# Fitting a nanobody to a cofactor biosynthesis domain

The surface this nanobody covers is a patch of beta strands bordered by loops rich in acidic residues. It belongs to a bacterial dinitrogenase iron-molybdenum cofactor biosynthesis domain-containing protein.

Target sequence: MSNVNNFSAMCINCYEEDDVFTIGIGDDSHDPKNFIIIGRFDEDELPVNECIGFQSESTEYELTDAIRSVQLTEDKLVIVLHEDAVKMIGIREYHVVIPAAKDSKSLGKCLREVFEGSDVPLQLS

Starting nanobody: QLQLVESGGGLVQAGGSMRLSCAASRNFKIIYMGWHRQAPGKQRELVAKIVAQFTNYADSVKGRFTISRDNTKNTVYLQMNSLKVEDTAVYYCAAQLPLSSYIYWGQGTQVTVSS

Co-folded model of the target and the binder:
Amino acid sequence: MSNVNNFSAMCINCYEEDDVFTIGIGDDSHDPKNFIIIGRFDEDELPVNECIGFQSESTEYELTDAIRSVQLTEDKLVIVLHEDAVKMIGIREYHVVIPAAKDSKSLGKCLREVFEGSDVPLQLS
Amino acid sequence: QLQLVESGGGLVQAGGSMRLSCAASRNFKIIYMGWHRQAPGKQRELVAKIVAQFTNYADSVKGRFTISRDNTKNTVYLQMNSLKVEDTAVYYCAAQLPLSSYIYWGQGTQVTVSS
């Protein structure tokens, strides 16, 4: 049985600070019930997939190499997690509705940058 | 090495308030800071965390506890109001560096709430 977390992206931010690239998506701008955070911090001796971190309302700490696939359409983002992450937090997929007022093209550019050089399938349409 | 130094614990009457502080070593990029607690005979549990711009609280403390971070991003606070006997625990500061699955823990500070 898949465990799926569905929420609306009322807040989407992409930024880079101190060489850490961060994508934050939540159902509220400052006290979300549901959120995901995808981070990237390149280290010369690490494989690219291990330079990508995942956090959510259900994680105790950042999980590396946890994302199995990403799909973005005009109005929906789907993040599928690897089985090791599913075992830890009980969620297999995040389905995030992107309201028409949000800039999904800008999110797509951020996703492309975070997953640059990784093995993670990234479908942007 | 990242070092975390907690302060502010002690004894307090039920209904009272207490503020915990945790200072992290300078020169570290930190993506997560938060507070966990462990009551006698129970597992360590998340109390509050700041990750990126988001805060997150355990249901048992929502509306009573507030986590905040100063502008330097190297100190985190936990303001605890309307304390209950059930809040009695050792409170641990936690922090995570980028790309690490390892969480750095403070030594913990005892909070005891008496009726």

All structures and binding effects described here are computed, and nothing has been measured. Numbering runs sequentially along each chain, without an antibody scheme. Mutations are always in the binder, and each mutant is compared with the working design, the best one so far.

## Where CDR2 and CDR3 meet the target

Binder Gln96 lies against target Tyr61 and Glu62, hydrogen bonding to the latter's backbone. What does Gln96→Leu do?

Prediction: The mutant comes out behind and cannot be placed reliably on the target. Leucine's side chain cannot form that hydrogen bond, which may explain the loss.

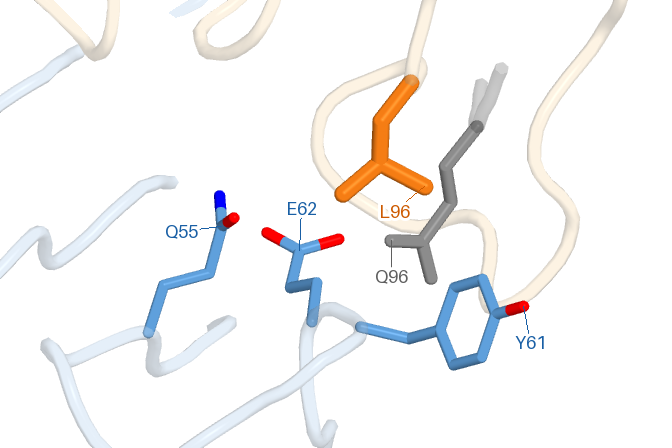
Gln96→Leu near target Gln55, Tyr61 and Glu62, with the old side chain gray, the new one orange and target residues blue. Dashes in these pictures mark polar contacts in a single prediction; the discussion ignores those that don't recur across predictions.

Binder Phe54 nestles among target Cys11, Gly24, Ile25, Gly26, Pro32, Phe35 and Ile37, while binder Ile103 touches target Tyr61. How do Phe54→Tyr and Ile103→Tyr fare together?

Prediction: Predicted binding is weaker, and the arrangement of the complex is uncertain. A hydroxyl may be costly in the largely nonpolar site around binder position 54, though either mutation could be responsible.

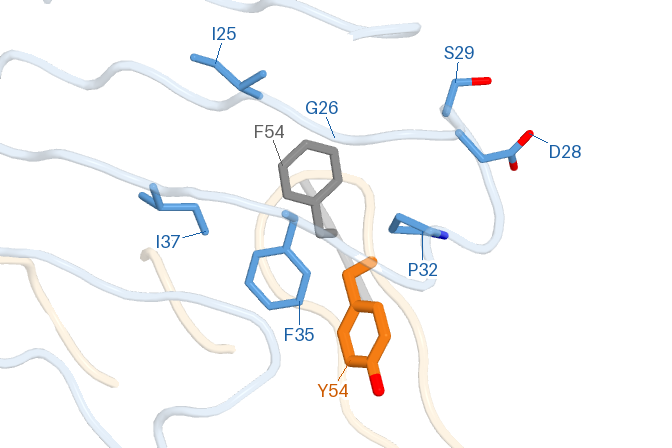
Phe54→Tyr among target Ile25, Pro32, Phe35 and Ile37.

Binder Leu99 rests on target Phe41 and Cys51, its backbone bonding to Glu62. What if Leu99→Tyr accompanies Phe54→Leu, beside target Phe35 and Ile37?

Prediction: The pair is expected to hurt. No dependable structure emerges, so crowding by tyrosine and loss of the phenyl ring both remain possible causes.

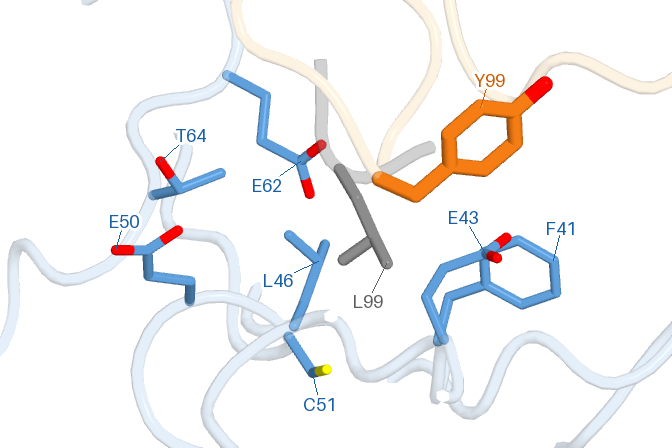
Leu99→Tyr, laid onto the earlier design's pose, near target Phe41, Cys51 and Glu62.

Binder Lys49 only grazes target Phe35 and Thr59. What comes of the larger side chain in Lys49→Trp?

Prediction: It is predicted to diminish binding, so the start remains the working design. The indole may not fit, but the mutant's placement is too uncertain to tell.

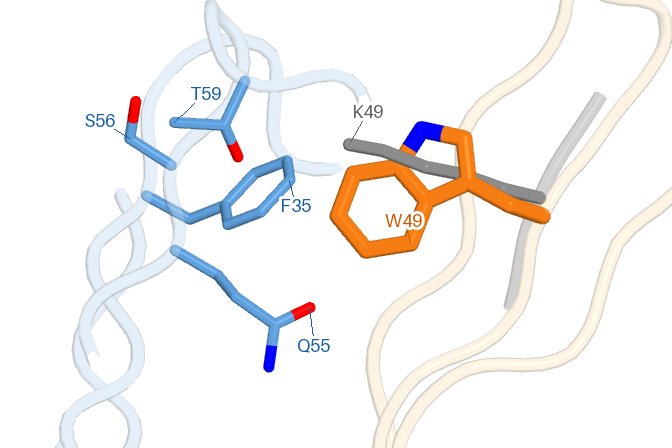
Lys49→Trp near target Phe35, Gln55 and Thr59.

## The target loop around Asp31 and Pro32

Binder Asn56 makes faint contact with target Pro32. How does Asn56→Leu compare?

Prediction: Predicted binding is far stronger, and this becomes the working design. Leucine settles against target Pro32 and Phe35, and the backbone of binder Tyr57 gains a hydrogen bond to target Asp31. A hydrocarbon probably suits those nonpolar rings better than an amide does.

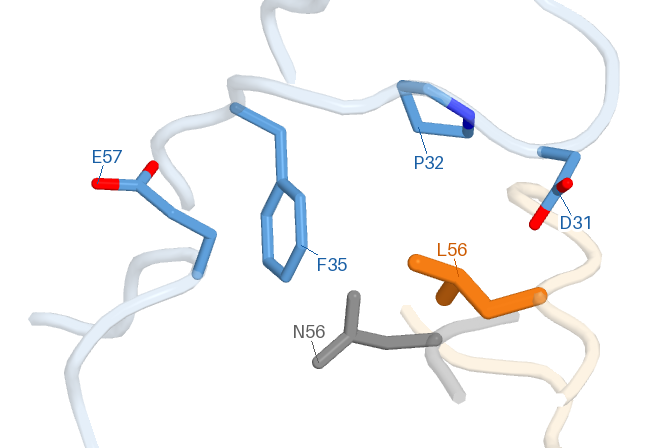
Asn56→Leu beside target Asp31, Pro32 and Phe35.

With binder Leu56 on those rings and binder Tyr57 against target Asp31, what follows from Leu56→Asp plus Tyr57→His?

Prediction: This mutant falls far behind. Both new residues merely skim the target, and binder Lys62 loses its salt bridge to target Asp31. Placing a charge by the nonpolar patch is a likely cause, although histidine may contribute.

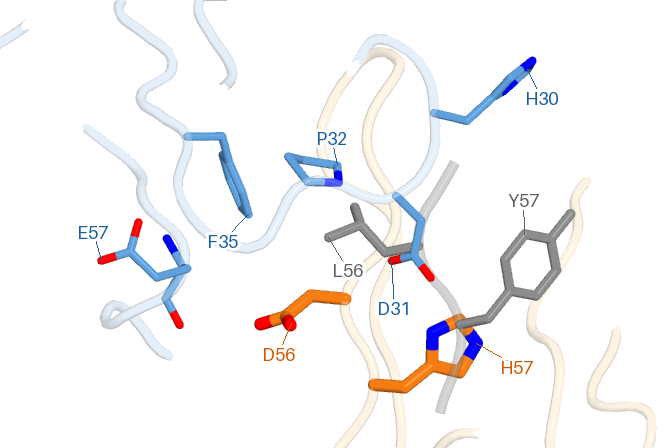
Leu56→Asp and Tyr57→His near target Asp31, Pro32 and Phe35.

Binder Tyr57 leans on target Asp31 and bonds to it through its backbone. What happens with Tyr57→Phe?

Prediction: Expected binding is about the same, and tyrosine stays. Phenylalanine touches target His30 and Asp31 and keeps the backbone bond, suggesting that the hydroxyl adds little.

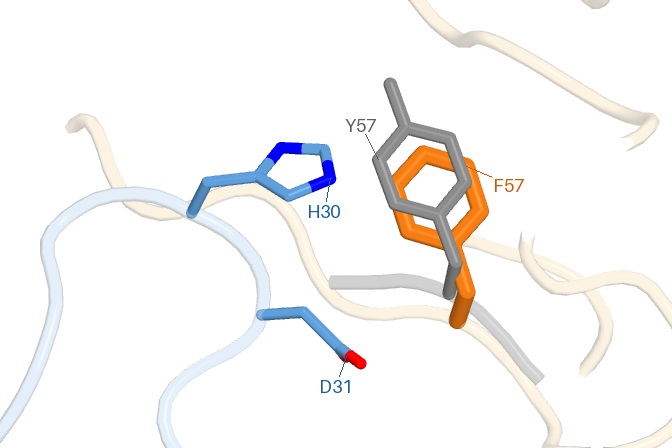
Tyr57→Phe beside target His30 and Asp31.

## The target's Phe41 flank

Binder Lys29 touches target Asp18 and Phe41 and forms a salt bridge with Asp19, while binder Val51 meets target Ile37. Where do Lys29→Phe and Val51→Tyr lead?

Prediction: Together they are predicted to weaken binding greatly, leaving no trustworthy model of the complex. Removing a positive charge from beside an acidic loop could be responsible, as could the bulk replacing valine.

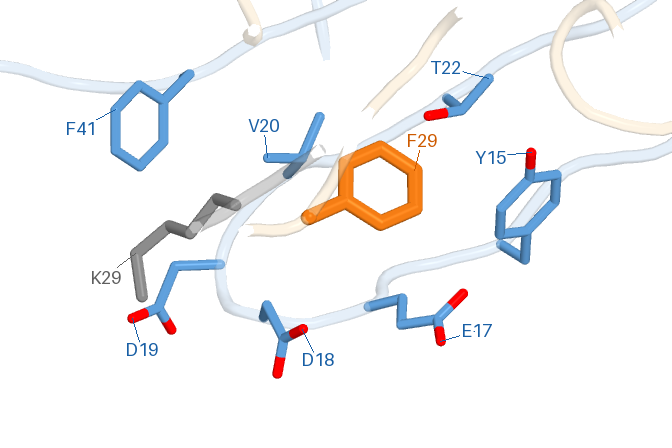
Lys29→Phe near target Asp18, Asp19, Val20 and Phe41.

Take that same salt-bridging lysine, along with binder Leu99, which now contacts target Phe41, Cys51 and Thr64. What do Lys29→His and Leu99→Ser do?

Prediction: The mutant comes out behind and is set aside. Histidine touches target Glu17, Asp18 and Val20 without the salt bridge, while serine trades leucine's contacts for a hydrogen bond to the backbone of target Phe41. Polar bonds gained here and elsewhere apparently fail to repay the losses.

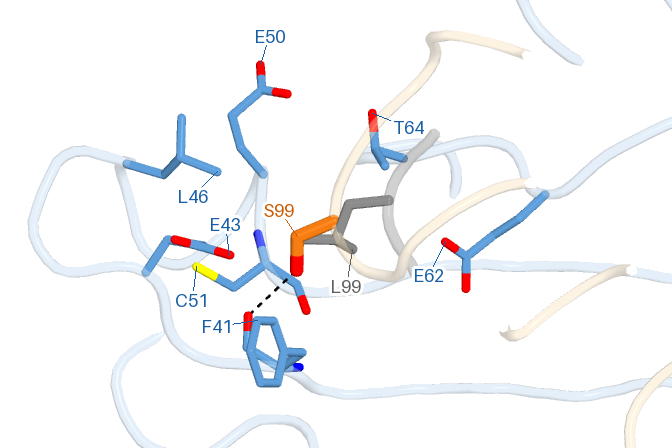
Leu99→Ser near target Phe41, Cys51 and Thr64.

## The strands beneath CDR2

The ring of binder Phe54 reaches from the target's Gly24 strand to Pro32, Phe35 and Ile37. What is the effect of Phe54→Ala?

Prediction: Modelled binding is much weaker, with no clear position for the nanobody. A methyl group presumably leaves most of the ring's space empty.

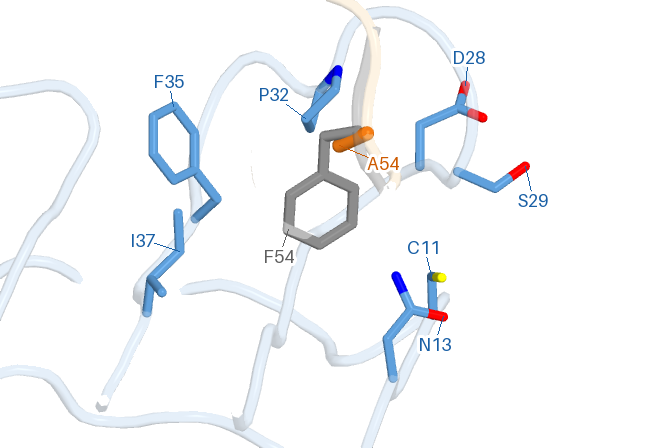
Phe54→Ala, laid onto the earlier design's pose, near target Pro32, Phe35 and Ile37.

Binder Gln53 lies against target Asn13 and Tyr15, whereas binder Tyr32 has no lasting target contact. How do Tyr32→Gly and Gln53→Met fare?

Prediction: The pair is predicted to boost binding, and both enter the working design. Methionine contacts target Cys11, Ile12, Asn13 and Gly24, and binder Gln96 exchanges its contact with target Tyr61 for a hydrogen bond to target Gln55. A flexible, nonpolar chain plausibly fits these strands well, but its share cannot be separated from glycine's.

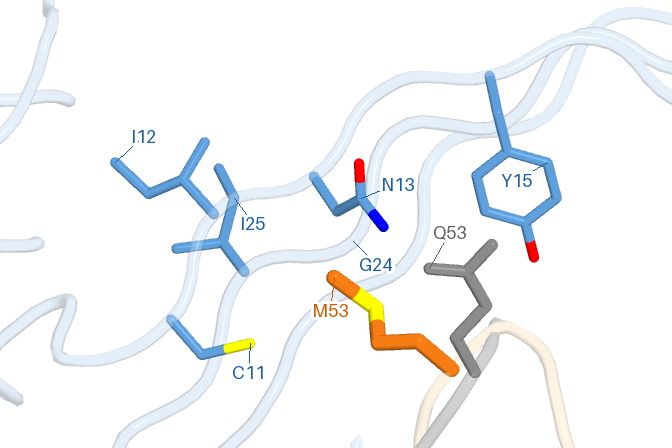
Gln53→Met beside target Cys11, Ile12, Asn13 and Gly24.

Binder Phe54 still covers target Gly24 through Gly26, plus Pro32, Phe35 and Ile37. What about another hydrophobic residue, Phe54→Ile?

Prediction: It is expected to hurt considerably, so phenylalanine stays. Isoleucine misses target Ile25 and Gly26, and binder Met53 leaves target Cys11, Ile12 and Gly24. Shape seems to matter here as well as hydrophobicity.

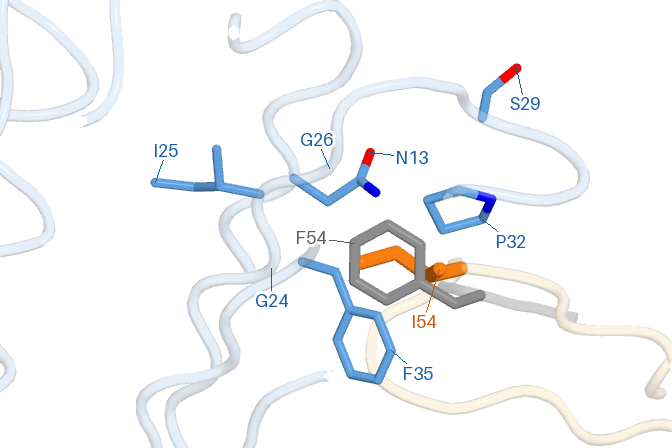
Phe54→Ile among target Gly24, Ile25, Gly26, Pro32 and Phe35.

## CDR3 and the target loop around Glu62

Binder Leu99 sits on target Phe41, Cys51 and Thr64, with a backbone bond to Glu62. What does Leu99→Val bring?

Prediction: The two designs come out about level, and leucine is retained. Valine keeps the backbone bond and touches target Arg40, Phe41, Cys51 and Ile52, so this patch appears to accept either aliphatic side chain.

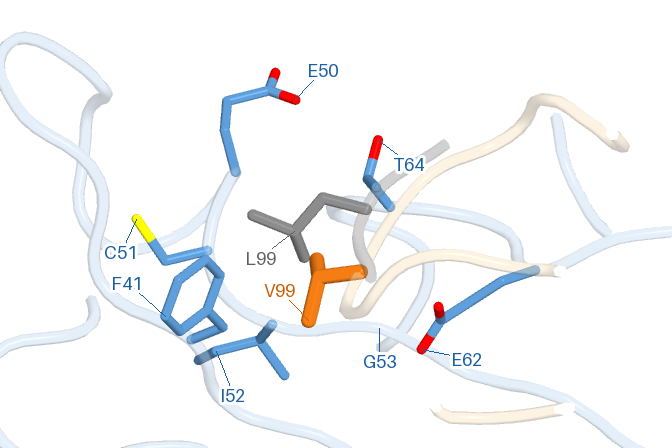
Leu99→Val near target Phe41, Cys51, Ile52 and Glu62.

Binder Ser100 brushes target Tyr61 and Glu62, and binder Ile103 just reaches target Glu60 and Tyr61. What results from Ser100→Glu with Ile103→Leu?

Prediction: The mutant comes out ahead and becomes the working design. Both new side chains remain marginal, so their contacts do not explain the gain. Elsewhere, binder Ile31 gains contact with target Glu62, and binder Phe54 with target Asp28.

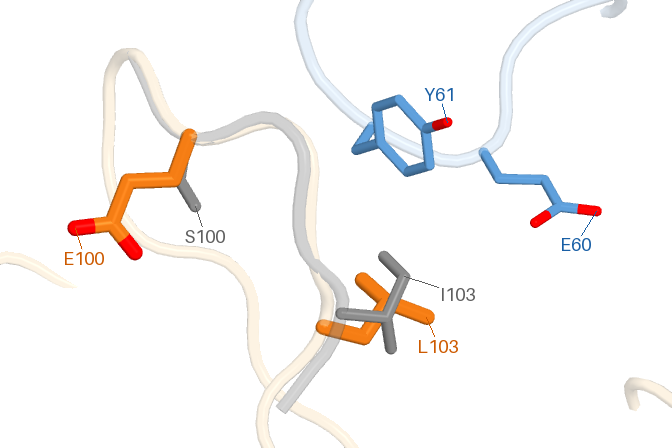
Ser100→Glu and Ile103→Leu near target Glu60 and Tyr61.

## The nonpolar patches and their rim

Binder Leu56 covers target Pro32 and Phe35, while binder Pro98 meets target Phe41. How do Leu56→Val and Pro98→Val compare?

Prediction: Expected binding hardly moves, and neither is kept. Binder Val56 makes only light contact, while binder Val98 touches target Val20 as well as Phe41. A loss at one site may offset a gain at the other.

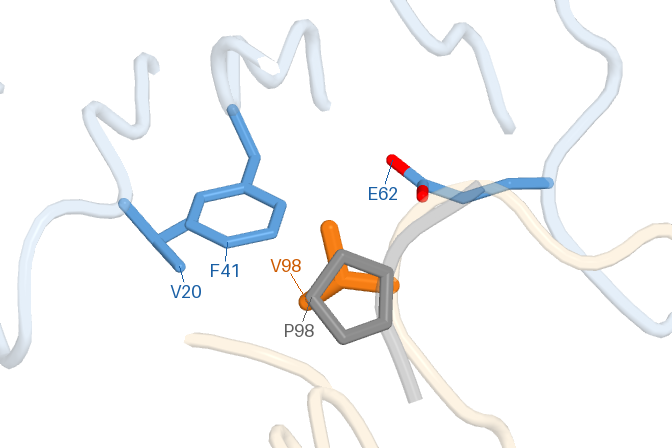
Pro98→Val near target Val20, Phe41 and Glu62.

Binder Phe54 spans the site from target Gly24 to Ile37, and binder Tyr57 rests on target His30 and Asp31. What happens with Phe54→Val plus Tyr57→Asn?

Prediction: Predicted binding is far weaker. Valine retains only target Pro32 and Phe35, while asparagine preserves the backbone bond to target Asp31. The lost phenylalanine contacts look like the larger cost, though this pair alone cannot establish that.

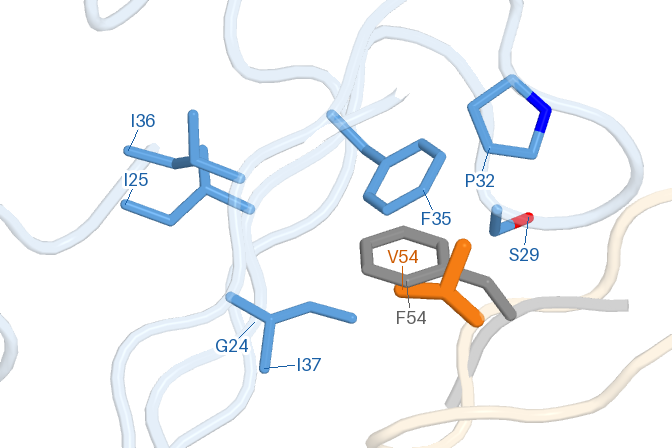
Phe54→Val among target Gly24, Pro32, Phe35 and Ile37.

And what does Tyr57→Asn do alone, replacing the ring that lies on target His30 and Asp31?

Prediction: Computed binding is essentially unchanged, and tyrosine remains. Asparagine keeps the backbone bond and adds another hydrogen bond to target Asp31, while binder Lys62 loses its salt bridge there. This points to Phe54→Val as the main liability in the preceding pair.

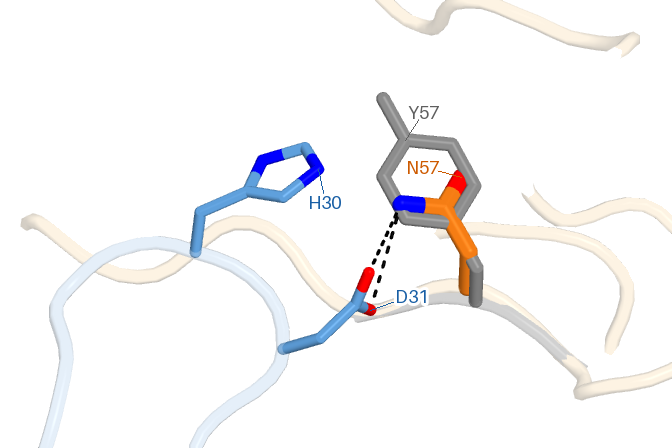
Tyr57→Asn beside target His30 and Asp31.

## The whole interface

The best design carries Tyr32→Gly, Gln53→Met, Asn56→Leu, Ser100→Glu and Ile103→Leu. It comes out far ahead of the start in the prediction, with a confidently modelled interface.

Final nanobody: QLQLVESGGGLVQAGGSMRLSCAASRNFKIIGMGWHRQAPGKQRELVAKIVAMFTLYADSVKGRFTISRDNTKNTVYLQMNSLKVEDTAVYYCAAQLPLESYLYWGQGTQVTVSS

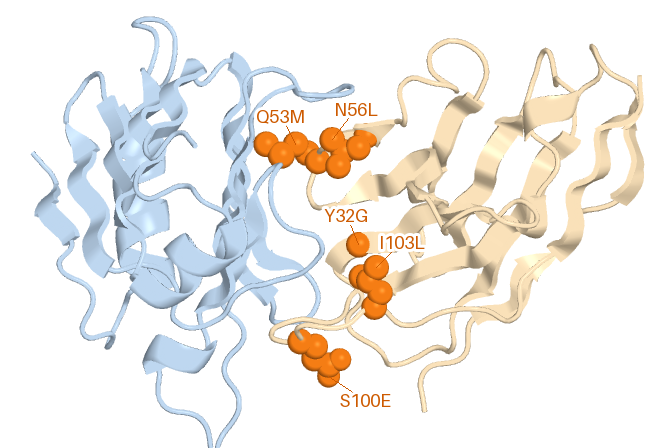
The final complex, with the target pale blue, the binder pale orange and side chains that differ from the start as orange spheres.

The predictions favor a nonpolar core in CDR2. Binder Phe54 anchors it, and Leu56, the one isolated large gain, covers target Pro32 and Phe35. Binder Met53 extends the core across the strands, though it is favored only jointly with Gly32, just as binder Glu100 and Leu103 are favored as a pair.

Around that core, the models favor an aliphatic residue at binder position 99 against target Phe41 and Cys51, and a hydrogen-bonding glutamine at 96. Binder Lys29, Lys62 and Lys73 pair with target Asp19, Asp31 and Glu17, respectively, although the first two bridges can each lapse with little predicted change. Binder position 57 bonds through its backbone and accepts tyrosine, phenylalanine or asparagine.

In the binder, the predictions argue against replacing Phe54, or putting leucine at 96 or tryptophan at 49. Less certainly, since the evidence comes from paired mutations, they also disfavor aspartate at 56, tyrosine at 51, serine or tyrosine at 99, and giving up Lys29.